The target is a rhodanese-like domain-containing protein from Elusimicrobia bacterium UBA7019.

Target sequence: MVKEISAQDFVKLDKTKITIIDMREETEYSDSHFEGSINIPVSKFWAGIDSIPKGKAVYVFCNSGYFSEEMVILLEERGYDATNVLGGYKEIKNFMI

Starting nanobody, numbered sequentially along the chain: QVQLVESGGGLVQPGRSLRLSCAASGYTISNHLSAWYRQAPGKQRELVASIWGNGYIYYADSVKGRFTISRDNGKNTVYLQMNSLKPEDTAVYYCNVYGGRYWGQGTQVTVSS

All structures and binding outcomes here were computed, and none was confirmed by measurement.

## Candidate 1

With Y to F at position 56 and Y to L at 58 in CDR2, plus G to N at 99 in CDR3, the candidate was predicted to bind more weakly than the starting design. Neither could be placed reliably on the target, so no contacts explained the difference.

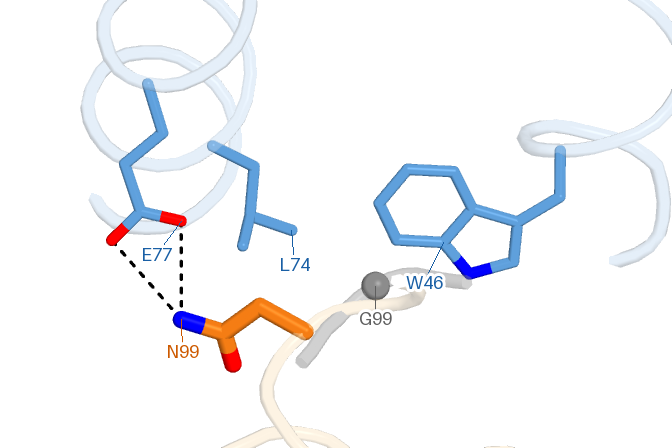
G to N at 99 near the target's W46, L74 and E77, with old side chains gray, new ones orange and target residues blue. Dashes in these pictures mark polar contacts in a single prediction; some don't hold up in repeat predictions, and the text doesn't count them.

## Candidate 2

For W to Y at position 52 and G to L at 53, the computed outcome was a loss against the start, which remained the current lead. Shrinking one CDR2 side chain and enlarging its neighbor left the binding position unresolved.

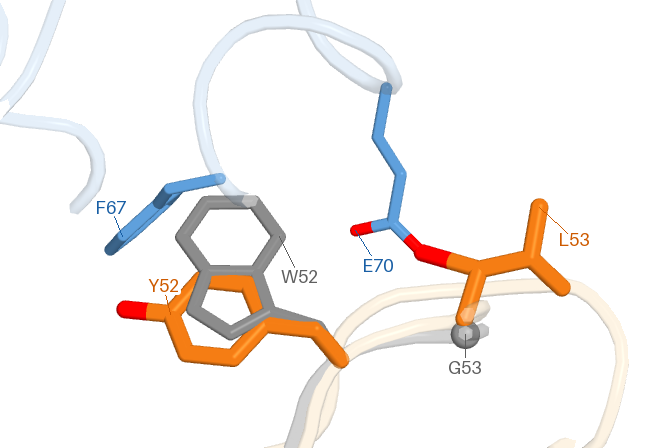
W to Y at 52 and G to L at 53 near the target's F67 and E70.

## Candidate 3

Carrying G to V at position 53 and N to I at 54, the modelled complex appeared less stable than the current lead's. These branched, greasy side chains brought no dependable pose either.

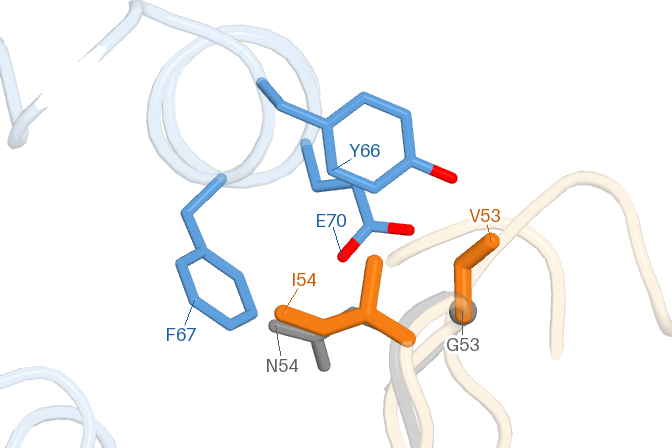
G to V at 53 and N to I at 54 near the target's Y66, F67 and E70.

## Candidate 4

After H to N at position 32 and L to M at 33, both in CDR1, predicted binding was reduced. The placement was too uncertain to say why.

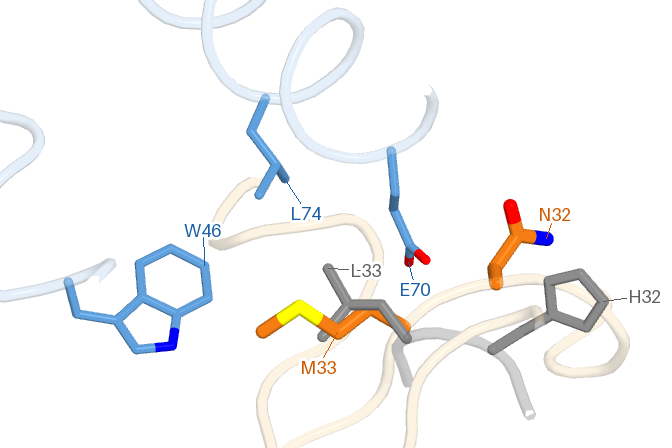
H to N at 32 and L to M at 33 near the target's W46, E70 and L74.

## Candidate 5

N to E at position 31 and Y to H at 56 gave a binder expected to be weaker than the current lead. With an added acid in CDR1 and a smaller ring in CDR2, it still had no defined interface.

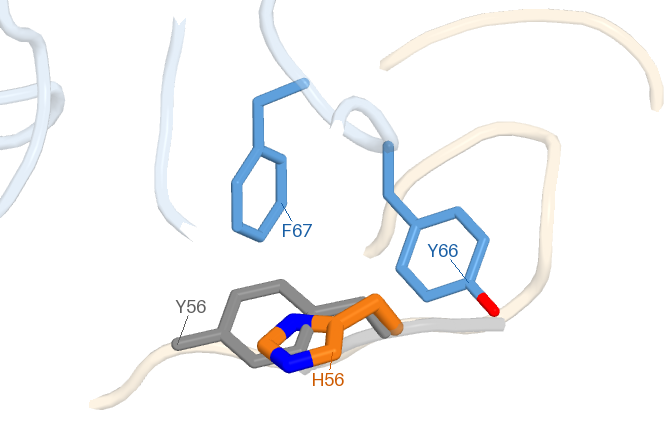
Y to H at 56 near the target's Y66 and F67.

## Candidate 6

L to R at position 33 and Y to W at 58 amounted to a predicted loss. The positive charge and larger ring yielded no contacts I could trust.

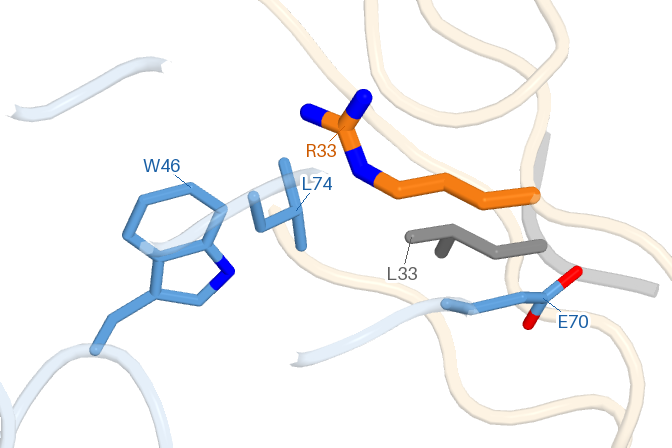
L to R at 33 near the target's W46, E70 and L74.

## Candidate 7

With Y to F at both positions 56 and 58, the modelled complex appeared about as stable as the current lead's. The two hydroxyls seemed to matter little in a binder that still lacked a settled pose, and the starting design was retained.

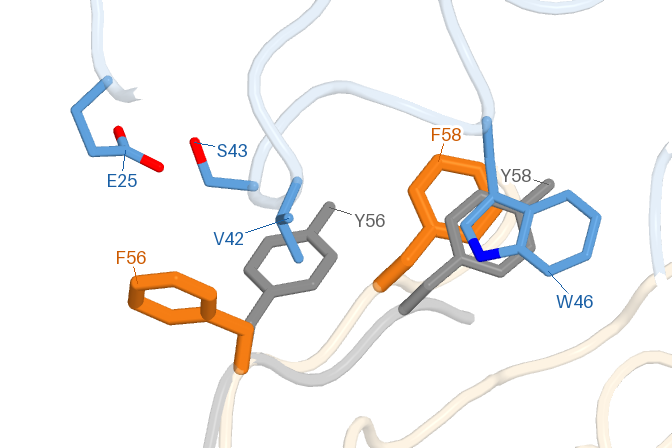
Y to F at 56 and 58 near the target's E25, V42, S43 and W46.

## Candidate 8

After N to S at position 54 and G to Y at 99, predicted binding improved greatly, making this the current lead. A credible pose emerged. The binder's S54 lay against the target's F67 and hydrogen-bonded to E70 through both backbone and side chain. The binder's Y99 also hydrogen-bonded to E70, while packing against it, I73 and L74.

Hydroxyls suit a carboxylate, and an aromatic ring can cover neighboring hydrophobic helix residues in a way glycine cannot. Both changes plausibly helped, but their shares could not be separated.

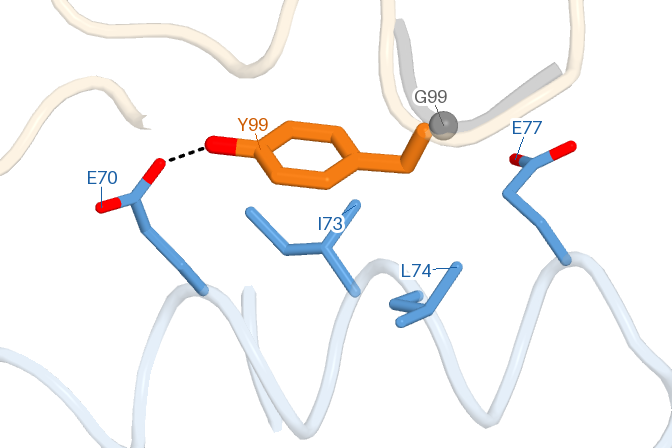
G to Y at 99 near the target's E70, I73, L74 and E77.

## Candidate 9

L to M at position 33, Y to R at 58 and Y to V at 99 made a far weaker predicted binder than the current lead. The pose was no longer reliable. The binder's L33 had only grazed the target's E70, but its Y58 had rested on W46, and its Y99 had supplied both packing and a hydrogen bond. Valine cannot make that bond, which may account for part of the drop.

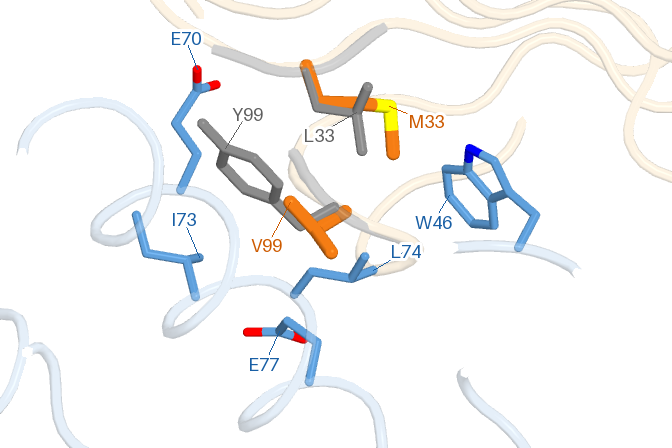
Y to V at 99 and L to M at 33 near the target's W46, E70, I73, L74 and E77.

## Candidate 10

For S to F at position 50 and R to N at 101, the computed outcome was a large loss. Again the placement became uncertain. The binder's S50 had just brushed the target's W46, where a rigid ring might not fit, and neutral asparagine could not reproduce the salt bridge from the binder's R101 to the target's E77. Either could have contributed.

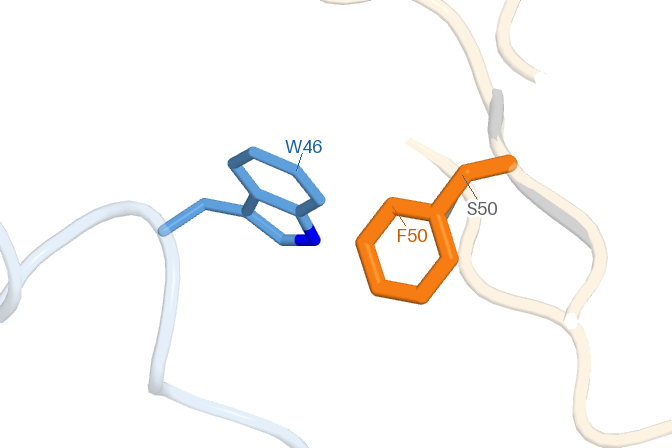
S to F at 50 near the target's W46.

## Candidate 11

Carrying S to A at position 54, Y to R at 98 and Y to A at 99, the modelled complex appeared much less stable than the current lead's. The binder's A54 made no lasting contact, and its A99 still touched the target's E70, I73 and L74 but without the hydrogen bond. At binder position 98, packing on the target's I73 gave way to a salt bridge with E69.

The binder also lost its G53 bond to the target's E70 and its R101 bridge to E77. New CDR1 contacts with the target's Y66 and E70 apparently could not compensate for the dismantled hydrogen-bond network.

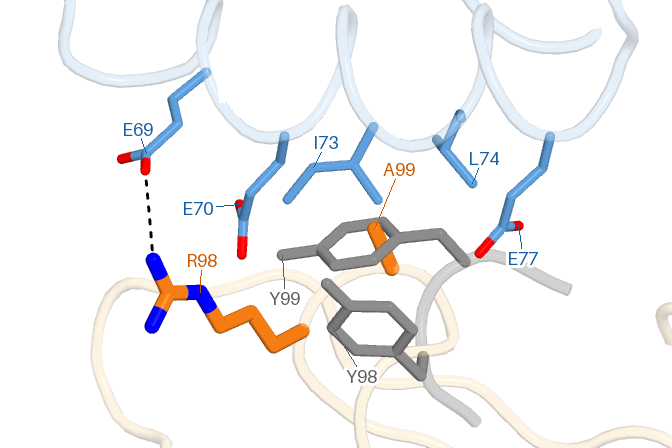
Y to A at 99 and Y to R at 98 near the target's E69, E70, I73, L74 and E77.

## Candidate 12

After G to N at position 53, Y to D at 56 and Y to W at 98, predicted binding fell sharply. No dependable pose remained. The binder's G53 backbone had bonded to the target's E70, while its Y56 and Y98 had covered F67 and I73, respectively. Aspartate is a poor partner for a phenyl ring and might be repelled by this acidic helix, though it was not tested alone.

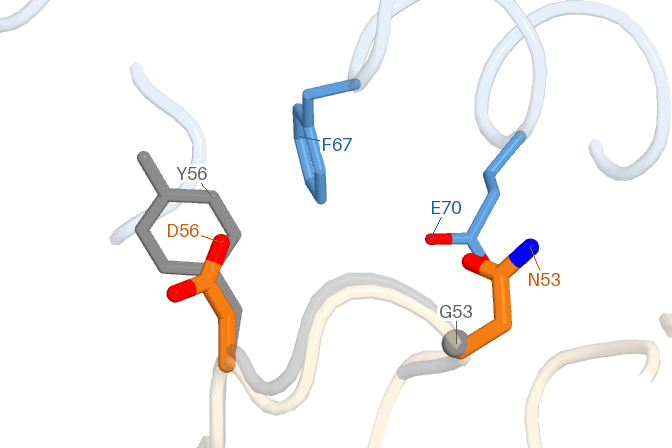
Y to D at 56 and G to N at 53 near the target's F67 and E70.

## Candidate 13

S to I at position 50 and Y to N at 58 gave a stronger predicted binder, which became the current lead. Where serine had hardly reached the target's W46, the binder's I50 packed against F45, W46 and L74, as suits a nonpolar side chain. The binder's N58 kept contact with the target's W46 and added a hydrogen bond to the V42 backbone.

The pose shifted too. The binder's L33 gained a backbone bond to the target's E70 and packing on E70 and L74. Meanwhile, the binder lost its S54 backbone bond, Y56's contact with the target's F67 and Y98's with I73. The benefit may reflect this whole rearrangement.

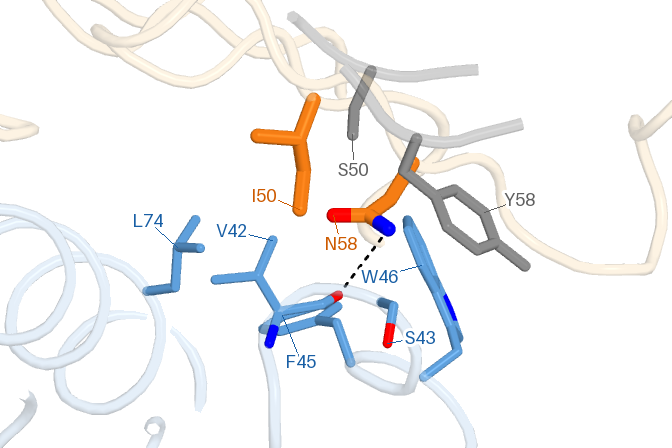
Y to N at 58 and S to I at 50 near the target's V42, S43, F45, W46 and L74.

## Candidate 14

For L to P at position 33 and G to R at 53, the predicted outcome was a loss against the current lead. The binder sat differently. Proline has no backbone NH to donate, and the binder's P33 lost leucine's hydrogen bond to the target's E70 along with the L74 packing. The binder's R53 kept the backbone bond to E70 and added packing there, apparently too little to compensate.

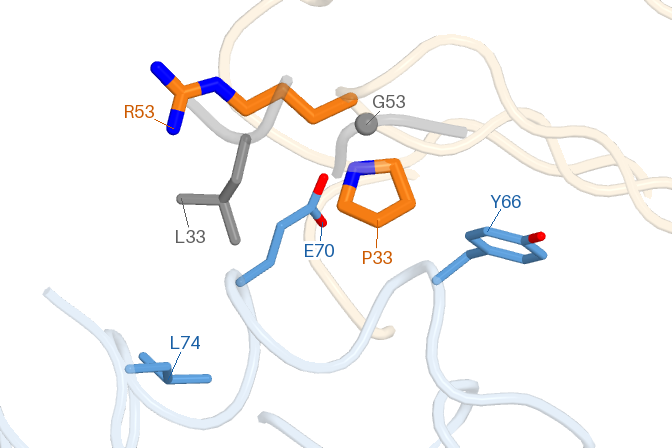
G to R at 53 and L to P at 33 near the target's Y66, E70 and L74.

## Candidate 15

With I to L at position 50 and R to Y at 101, the modelled complex appeared far less stable than the current lead's. The binder's L50 kept the target's F45 and L74 but missed W46. Its R101 had by then only skimmed the target's M1, and Y101 found no steady partner.

Elsewhere, the binder's Y56 regained the target's F67, but its W52 left M23, and its framework Y37 and R45 lost packing and a salt bridge, respectively, with E77. These scattered losses may explain the drop better than either local change.

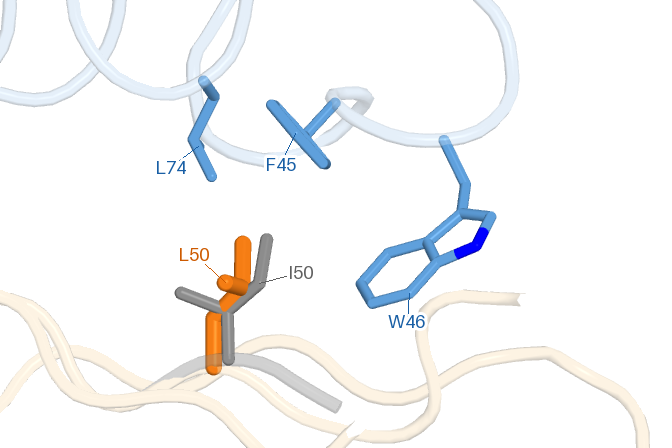
I to L at 50 near the target's F45, W46 and L74.

## Candidate 16

After T to N at position 28, Y to F at 98 and G to N at 100, predicted binding improved, and all three were kept. The binder's F98 packed on the target's I73 and L74, where tyrosine had held no steady contact in the current lead. Binder position 28 stayed out of contact, and position 100 lost a faint touch on the target's I73.

The binder's Y56 returned to the target's F67, while its I50 left L74 and its Y99 left I73. A nonpolar ring on that hydrophobic patch is the likeliest explanation, though the asparagines could have acted indirectly.

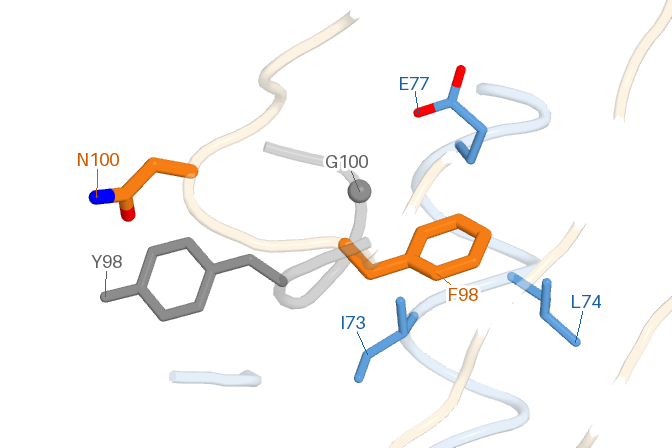
Y to F at 98 and G to N at 100 near the target's I73, L74 and E77.

## What the predictions favor

Candidate 16 was the best overall, combining its own changes with those of candidates 8 and 13. It was predicted to bind far better than the start, with moderate confidence in the interface.

Final sequence: QVQLVESGGGLVQPGRSLRLSCAASGYNISNHLSAWYRQAPGKQRELVAIIWGSGYINYADSVKGRFTISRDNGKNTVYLQMNSLKPEDTAVYYCNVFYNRYWGQGTQVTVSS

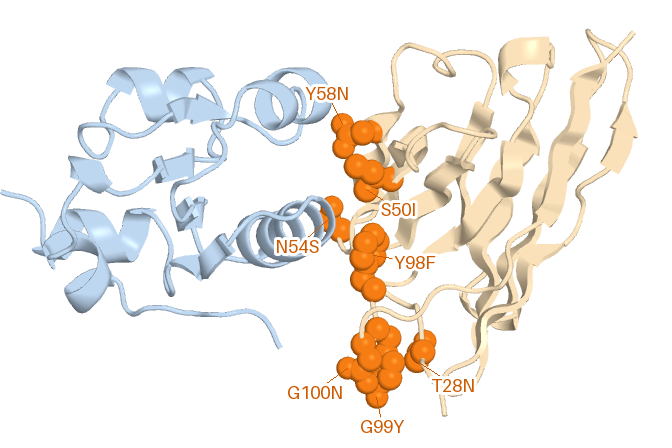
The final complex, with the target pale blue, the binder pale orange and side chains that differ from the start as orange spheres.

The predictions favor broad hydrophobic coverage of this target. The binder's W52 was central, touching the target's M23, V42, F45, F67, E70, M71 and L74. Around it, binder L47, I50 and A60 covered the target's F45 and W46, while L33 and F98 covered I73 and L74. Aromatic binder residues also met the target's F67 (Y56) and E77 (Y37 and W103).

The polar anchors were binder backbone bonds from L33 and G53 to the target's E70, and the bond from binder N58 to the target's V42 backbone. The binder's S54, resting on the target's F67, and Y99 arrived with the first credible pose and seem worth keeping, although Y99 was not among the final interface's main contacts.

The predictions argue against proline at binder position 33, a ring at 50, bulk at 53, an acid at 56, small aliphatic residues at 99, and replacing R101. Each was tried only alongside other changes, so these cautions remain inferences.